Our target was a SpoIIAA-like protein from Cytophagales. Its site combined a loop running from Gln63 to Val67 with nearby helices bearing Pro68, Lys69, Phe99, Ile102 and Gln106.

The target's sequence: MLIYESDYSIFKYDEENSIFSHIFKPATEDLDAEKFKKEMLIYLEYFEKYKPKRALVNNQEMQFIIVPKLQNWHAQNIFPKCIELGVELAAIVISPDLFAHISMEQLMEEEKSGAVTVKYFEDVDEATKWLIS

The starting binder, a nanobody: QVQLQESGGGLVQAGGSLRLSCAASGSTDDIFFMGWYRQAPGKQRELLASIFGVDFIKYADSVKDRFTISRDNAKNTVYLQINSLKPEDTAVYYCNSKSYAGRRPIEDYWGQGTQVTVSS

Modelled complex:
């Protein structure tokens, strides 16, 4: 079910499987650090509302490089709160843009507690199968 | 406005080693790429080793067994360890950084270079 859309993001929630999906849009090539932070704070608002067990991040259209300082901001301001809210699994569908992919992988590696199991996929359907297996 | 300062070059005998340093200062927050290049007289500048973000590293095939790129804990300095040096490694070695706004490259910065001379 579509629950939010901006220029940069689509959020969907599958209530039956407790899957919260963040789909990045092509306009992310024009995203900047402040707009990225805003999108992630809105993401956190929806995470608080739905308290999903499973997250899907779809980077197939993602073109934004998450620089190291912004990765650290996410690790301090977003990840801990998502973990408190109960997320256990995160499936990341990779970007064909190498730099966007590298930066997302580095962002996800900042989660050091082991509370969330993270796995990477090229295909959305394989990511979804893994989340519900 | 990033400033890059290379150091550690010099004269060394074949088979020897050097450790090159590149210190970055200024507006370093948007740096995603740092790399080492070299240029011998009359040749094109050649990418040798690079770091993307915090820890993703790539090497040129020609040097991957002999050269190691690393960074210190402050993340504003990168190093190039250059081992088993050969006369053909003689060149000026340059540090480069690239900053990005989103996916768009903003700035491409170069140091002044450090000379490495390998004698037989």
């Amino acid at each position: 079910m579509l629950i939010y859309e901006s220029d940069y993001s689509i959020f969907k929630y599958d209530e039956e499987n407790s899957i919260f999906s963040h789909i990045f849009k092509p306009a992310t090539e024009d995203l900047d650090a402040e707009k990225f932070k805003k999108e992630m704070l809105i993401y956190l608002e929806y995470f608080e509302k739905y308290k999903p067990k499973r997250a899907l991040v779809n980077n197939q259209e993602m073109q934004f490089i998450i620089v190291p300082k912004l990765q650290n901001w996410h690790a301090q301001n977003i990840f801990p709160k998502c973990i408190e809210l109960g997320v256990e699994l995160a499936a990341i569908v990779i970007s064909p843009d190498l730099f966007a992919h590298i930066s997302m992988e580095q962002l996800m590696e900042e989660e050091k507690s082991g509370a969330v199991t993270v796995k990477y996929f090229e295909d959305v359907d394989e990511a979804t199968k893994w989340l519900i297996s | 406005q990033v400033q890059l300062q290379e150091s550690g070059g010099g004269l060394v005998q074949a088979g020897g080693s050097l450790r090159l340093s590149c210190a970055a200062s200024g507006s370093t927050d948007d740096i995603f790429f740092m790399g080492w290049y070299r240029q011998a007289p009359g040749k094109q500048r050649e990418l040798l080793a690079s770091i993307f973000g915090v820890d993703f590293i790539k090497y040129a095939d020609s040097v991957k067994d002999r050269f190691t790129i690393s960074r210190d804990n402050a993340k504003n300095t990168v190093y190039l360890q250059i081992n088993s040096l050969k006369p053909e490694d003689t060149a000026v070695y340059y540090c480069n950084s690239k900053s990005y706004a989103g996916r768009r490259p903003i700035e491409d910065y170069w140091g002044q270079g450090t000379q490495v001379t390998v004698s037989s």

Every structure and binding effect here was computed, not measured. Numbering ran sequentially along each chain, not by an antibody scheme, and edits were always in the binder.

We began with Asp29Leu + Gly53Tyr + Ala101Pro. Asp29 had a salt bridge to the target's Lys69, while Gly53 and Ala101 only grazed the target. These edits were expected to weaken the complex. Tyr53 met the target's Val67 and Pro68, but the bridge vanished and the pose shifted, costing the binder's Phe32 much of its packing. Tyrosine's bulk may have displaced it.

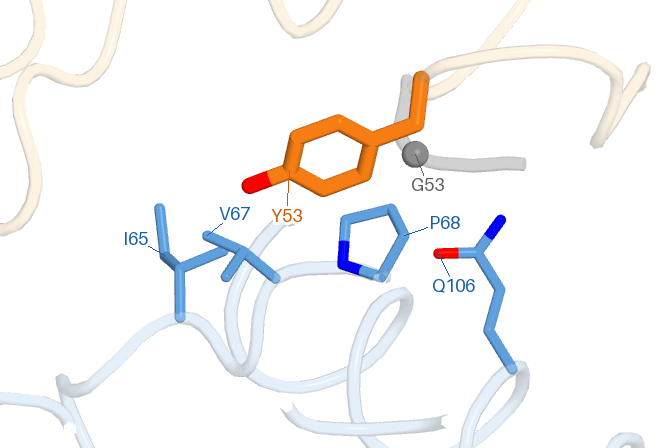
Gly53Tyr near the target's Val67, Pro68 and Gln106, with the old side chain gray, the new one orange and target residues blue. Throughout, dashed lines are the polar contacts of just the one model drawn; the description keeps to bonds found in a majority of the models.

Next came Val54Thr + Arg103Asp. Val54 rested on the target's Pro68 and Gln106, and Arg103 formed a salt bridge with its Asp97. Predicted affinity went sharply down, and no reliable pose emerged. Aspartate facing aspartate would plausibly repel.

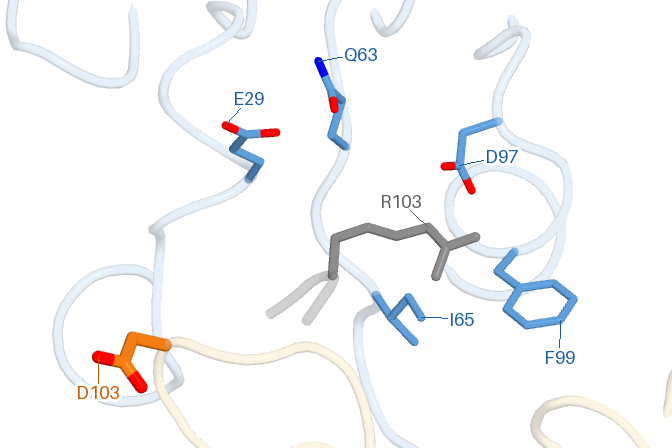
Arg103Asp overlaid on the earlier pose, near the target's Gln63, Ile65 and Asp97.

Ile31Phe + Arg103Asn changed a residue brushing the target's Pro68, along with that same arginine. Against the running best, the variant lost heavily on predicted affinity. Its placement was uncertain, so contacts offered no explanation.

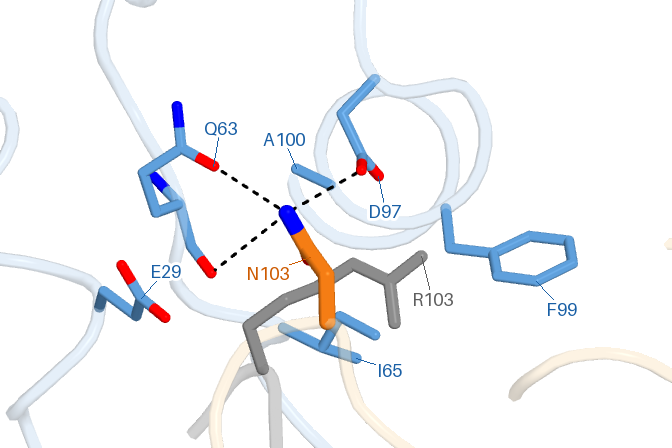
Arg103Asn near the target's Gln63, Ile65 and Asp97.

In Thr28Ile + Asp55Thr + Ile106Val, only Asp55 had a steady partner, hydrogen-bonding to the target's Gln106 near its Glu109. Swapped in, the edits severely impaired modelled binding and left no trustworthy pose. Disturbing that bond was one possible cause.

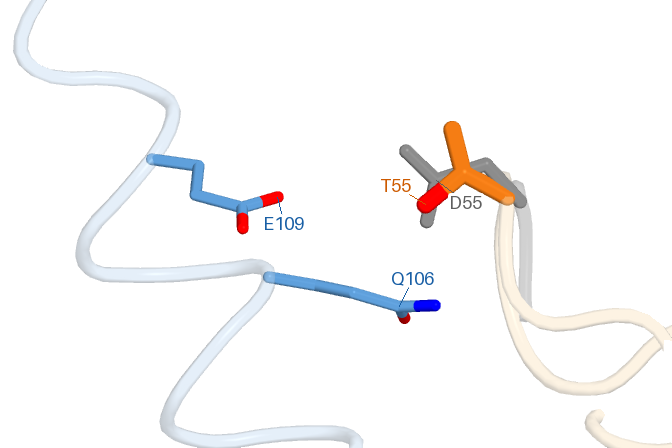
Asp55Thr overlaid on the earlier pose, beside the target's Gln106 and Glu109.

Then came Asp30Val + Gly102Trp. Asp30 skimmed the target's Val67, and Gly102 bonded backbone to backbone with its Ile65. Computed engagement was greatly reduced, with no settled pose. Such close backbone pairing may have left no room for tryptophan.

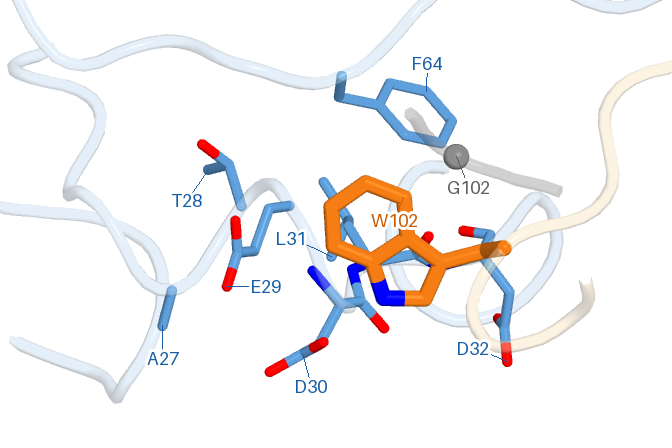
Gly102Trp overlaid on the earlier pose, near the target's Glu29, Leu31 and Phe64.

Phe32Val + Gly102Leu changed that glycine and a ring nestled among the target's Ile65, Val67, Phe99, Ile102 and Ser103. The prediction was much weaker binding, without a dependable pose. Valine may have underfilled this largely hydrophobic patch, or leucine crowded the backbone.

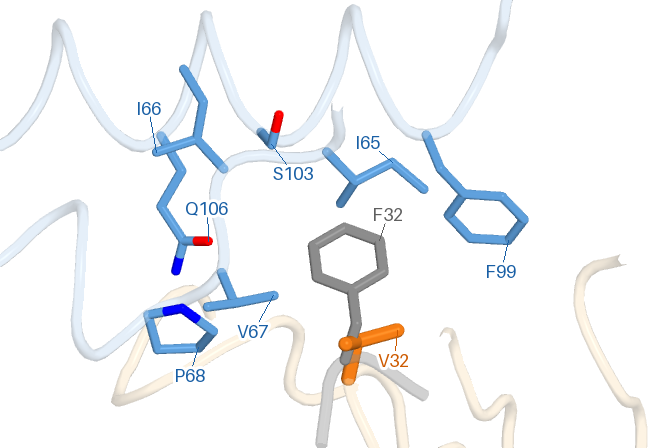
Phe32Val near the target's Ile65, Val67 and Phe99.

Asp30Glu + Gly53Ala enlarged two marginal contacts, one by the target's Val67, the other by its Pro68 and Gln106. The pair was expected to weaken the complex greatly. No convincing pose was found; perhaps position 53 needed glycine's small size or flexibility.

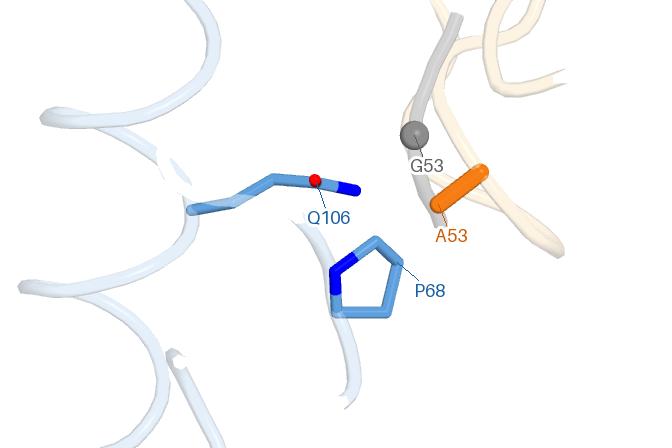
Gly53Ala beside the target's Pro68 and Gln106.

We moved to Phe52Ile + Asp55Ile + Pro105Lys. Phe52 lay against the target's Phe99, its backbone bonding to Gln106, which Asp55 also held; Pro105 had no steady partner. Predicted affinity dropped steeply, and the pose was unresolved. Isoleucine's side chain could not supply aspartate's hydrogen bond, which may have contributed.

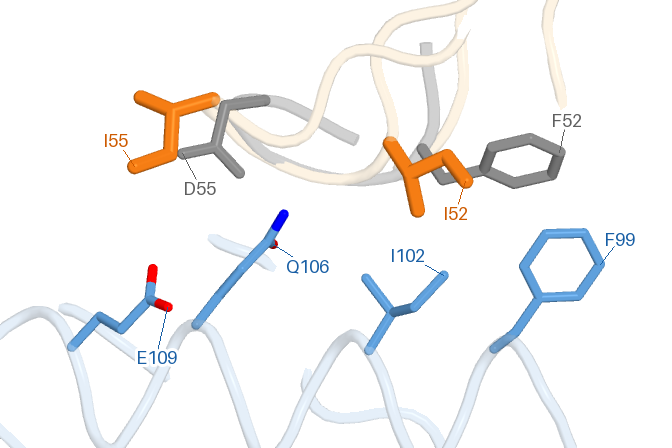
Phe52Ile and Asp55Ile near the target's Phe99, Ile102, Gln106 and Glu109.

Gly102Asn + Arg103Lys altered the CDR3 residues holding the target's Ile65 and Asp97. The variant lost badly on computed affinity and could not be placed reliably. Keeping the positive charge was not enough, possibly because the glycine was gone.

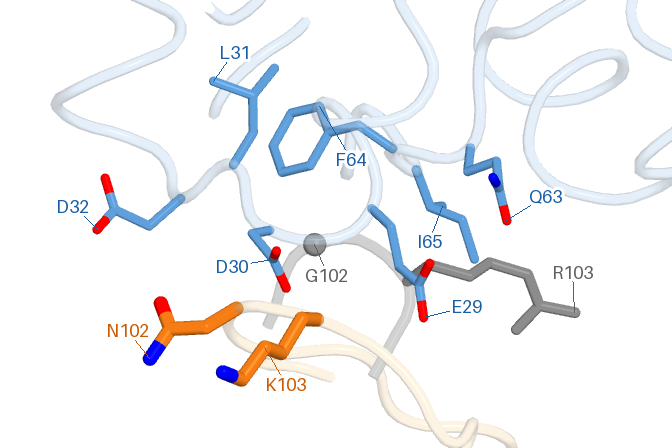
Arg103Lys and Gly102Asn near the target's Gln63, Phe64 and Ile65.

Phe32Leu + Phe56His replaced the ring in the hydrophobic patch and another touching the target's Ile102. Together they strongly impaired modelled binding. His56 kept its contact, but Leu32 reached only the target's Ile65 and Phe99, and the binder's Asp55 lost its hydrogen bond. Leucine probably covered too little surface.

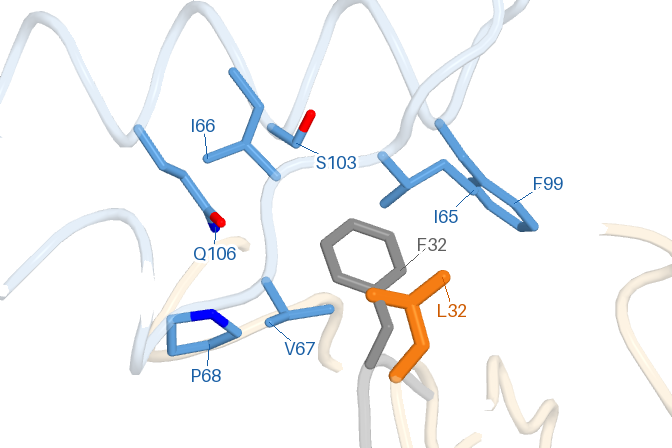
Phe32Leu near the target's Ile65, Val67 and Phe99.

Ile31Gln + Phe52Val changed residues lying lightly on the target's Pro68 and firmly on its Phe99, respectively. Predicted engagement was much reduced, with no credible pose. Valine's branching close to the backbone may have suited position 52 poorly, like isoleucine's.

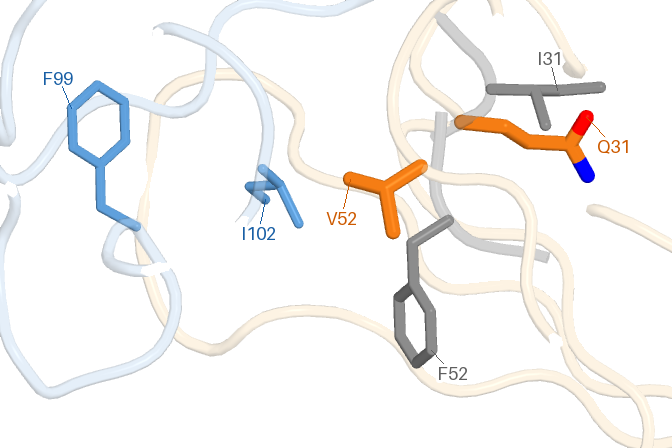
Phe52Val and Ile31Gln, with the target's Phe99 and Ile102.

Asp29Glu + Phe52Leu + Arg103Asn changed both salt-bridging residues, partners of the target's Lys69 and Asp97, and the ring on its Phe99. This variant was predicted to bind more strongly and became the running best. Glu29 still touched Lys69, without the bridge, and Leu52 reached both Phe99 and Ile102 on the target. Asn103 hydrogen-bonded to the target's Gln63 and Asp97 and paired backbones with Gln63. That network may have repaid the lost bridges, though no edit was tested alone.

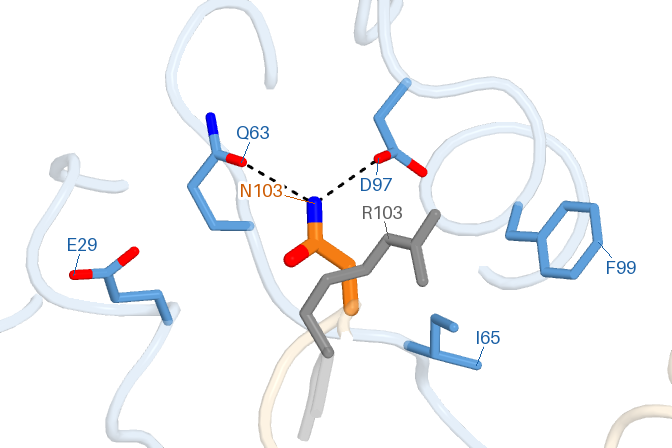
Arg103Asn among the target's Gln63, Ile65 and Asp97.

Met34Thr + Ile106Val involved residues with no steady target contact. The edits were expected to strengthen the complex and were carried forward. Neither new residue gained a partner, and the binder's Phe32 lost touch with the target's Val67, so contacts did not explain the gain.

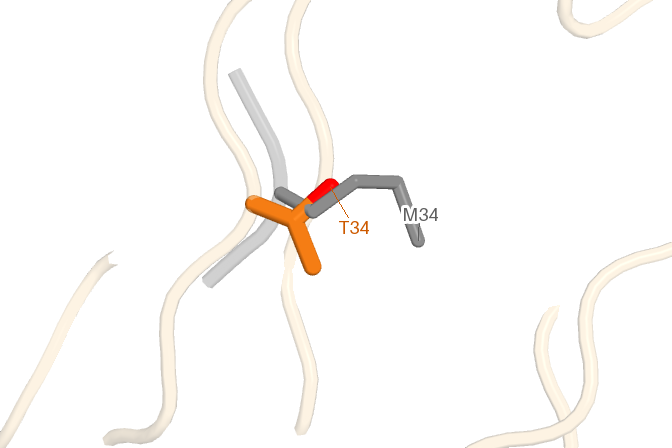
Met34Thr, with no target residue close enough to draw.

Asp55Thr + Phe56His + Asn103Met changed partners of the target's Gln106, Ile102 and Gln63, respectively. Predicted affinity fell a long way. His56 stayed in contact and Met103 packed more widely, but Met103 made no side-chain hydrogen bonds and Thr55 scarcely reached Gln106. Extra packing apparently could not replace polar bonds.

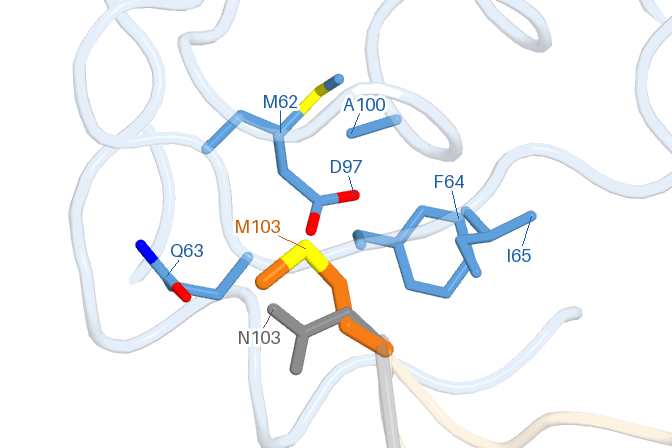
Asn103Met near the target's Gln63, Phe64, Ile65 and Asp97.

Gly53Glu + Asn103Ser altered the glycine near the target's Pro68 and the asparagine linking its Gln63 and Asp97. The variant trailed the running best by far on computed affinity, with no reliable pose. Glutamate may have been too large, or serine too short.

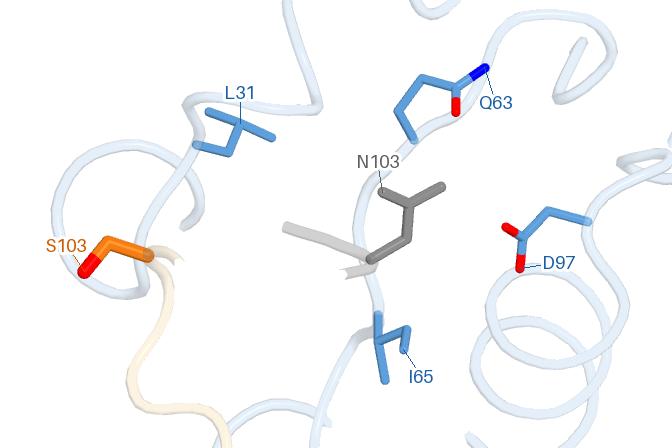
Asn103Ser overlaid on the earlier pose, near the target's Gln63, Ile65 and Asp97.

Leu52Ala + Asp55Asn + Asn103Gly changed residues holding the target's Phe99 and Ile102, its Gln106, and its Gln63 and Asp97. Swapped in, they impaired modelled binding. Asn55 kept the Gln106 bond, but Ala52 lost Ile102, and Gly103 traded asparagine's network for a backbone bond to the target's Glu29. The binder's Gly102 gained one to the target's Leu31, yet the lost side-chain contacts probably mattered more.

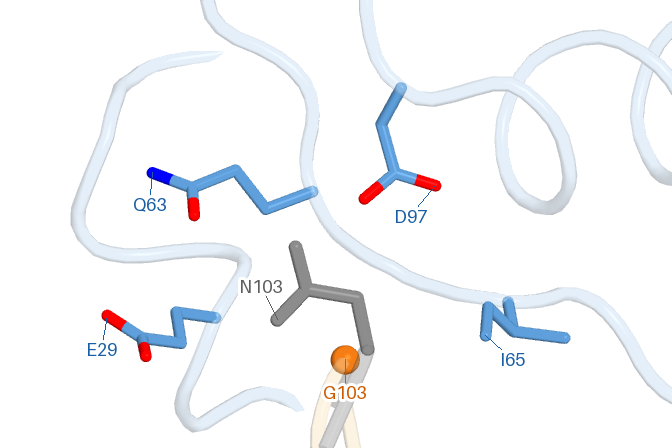
Asn103Gly near the target's Glu29, Gln63, Ile65 and Asp97.

Thr28Ile + Ile31Phe changed one residue without a steady partner and one grazing the target's Pro68. Predicted engagement improved, and both edits were kept. Neither made firm contact, but the binder's Glu29 now packed on the target's Pro68, paired backbones with Lys69 and hydrogen-bonded to Asn72. The edits may have repositioned CDR1.

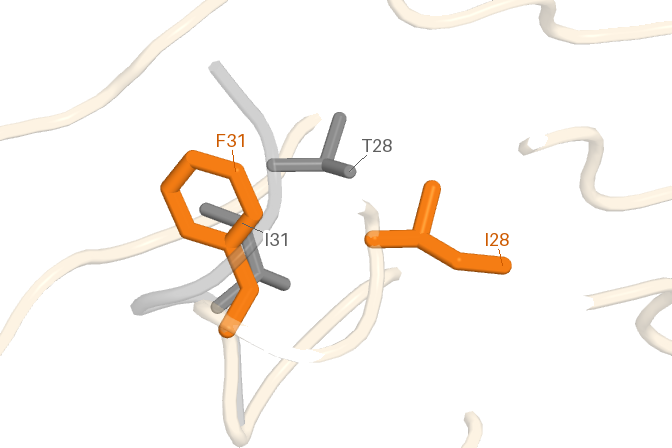
Ile31Phe and Thr28Ile, with no target residue close enough to draw.

That gave the overall best design: QVQLQESGGGLVQAGGSLRLSCAASGSIEDFFFTGWYRQAPGKQRELLASILGVDFIKYADSVKDRFTISRDNAKNTVYLQINSLKPEDTAVYYCNSKSYAGNRPVEDYWGQGTQVTVSS

It carried Thr28Ile + Asp29Glu + Ile31Phe + Met34Thr + Phe52Leu + Arg103Asn + Ile106Val and was predicted to bind far better than the start, with a confidently modelled interface. Four of these edits had appeared in losing steps, and Ile31Phe and Arg103Asn had even lost together, so context mattered.

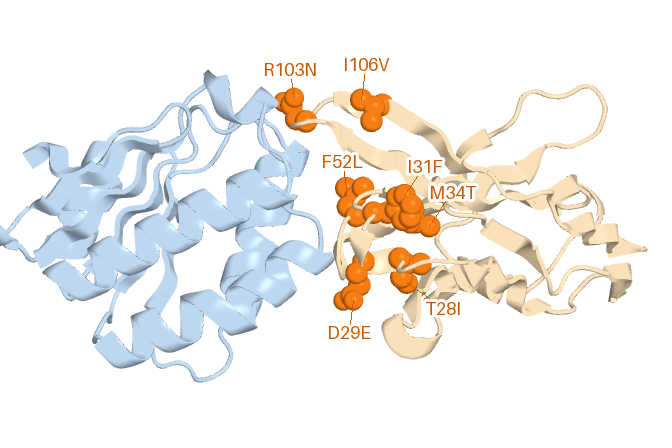
The final complex, with the target pale blue, the binder pale orange and changed side chains as orange spheres.

So what did this target want? With edits always grouped, the lessons remained inferences. The predictions favored a hydrophobic center over the target's Ile65, Phe99 and Ile102, supplied by the binder's Phe32, Leu52, Phe56 and Tyr100, with Val54 on the target's Pro68.

Around it they favored well-placed polar groups: glycine at binder position 102 for backbone pairing with the target's Ile65, asparagine at 103 for its Gln63 and Asp97, and aspartate at 55 for its Gln106. In CDR1, the binder's Glu29 held the target's Lys69 and Asn72, while Asp30 ended up supplying the salt bridge to Lys69.

The predictions argued against replacing the binder's glycines at 53 and 102, shrinking Phe32, putting valine or isoleucine at 52, placing an acid at 103, or giving up the side-chain hydrogen bonds at 55 and 103.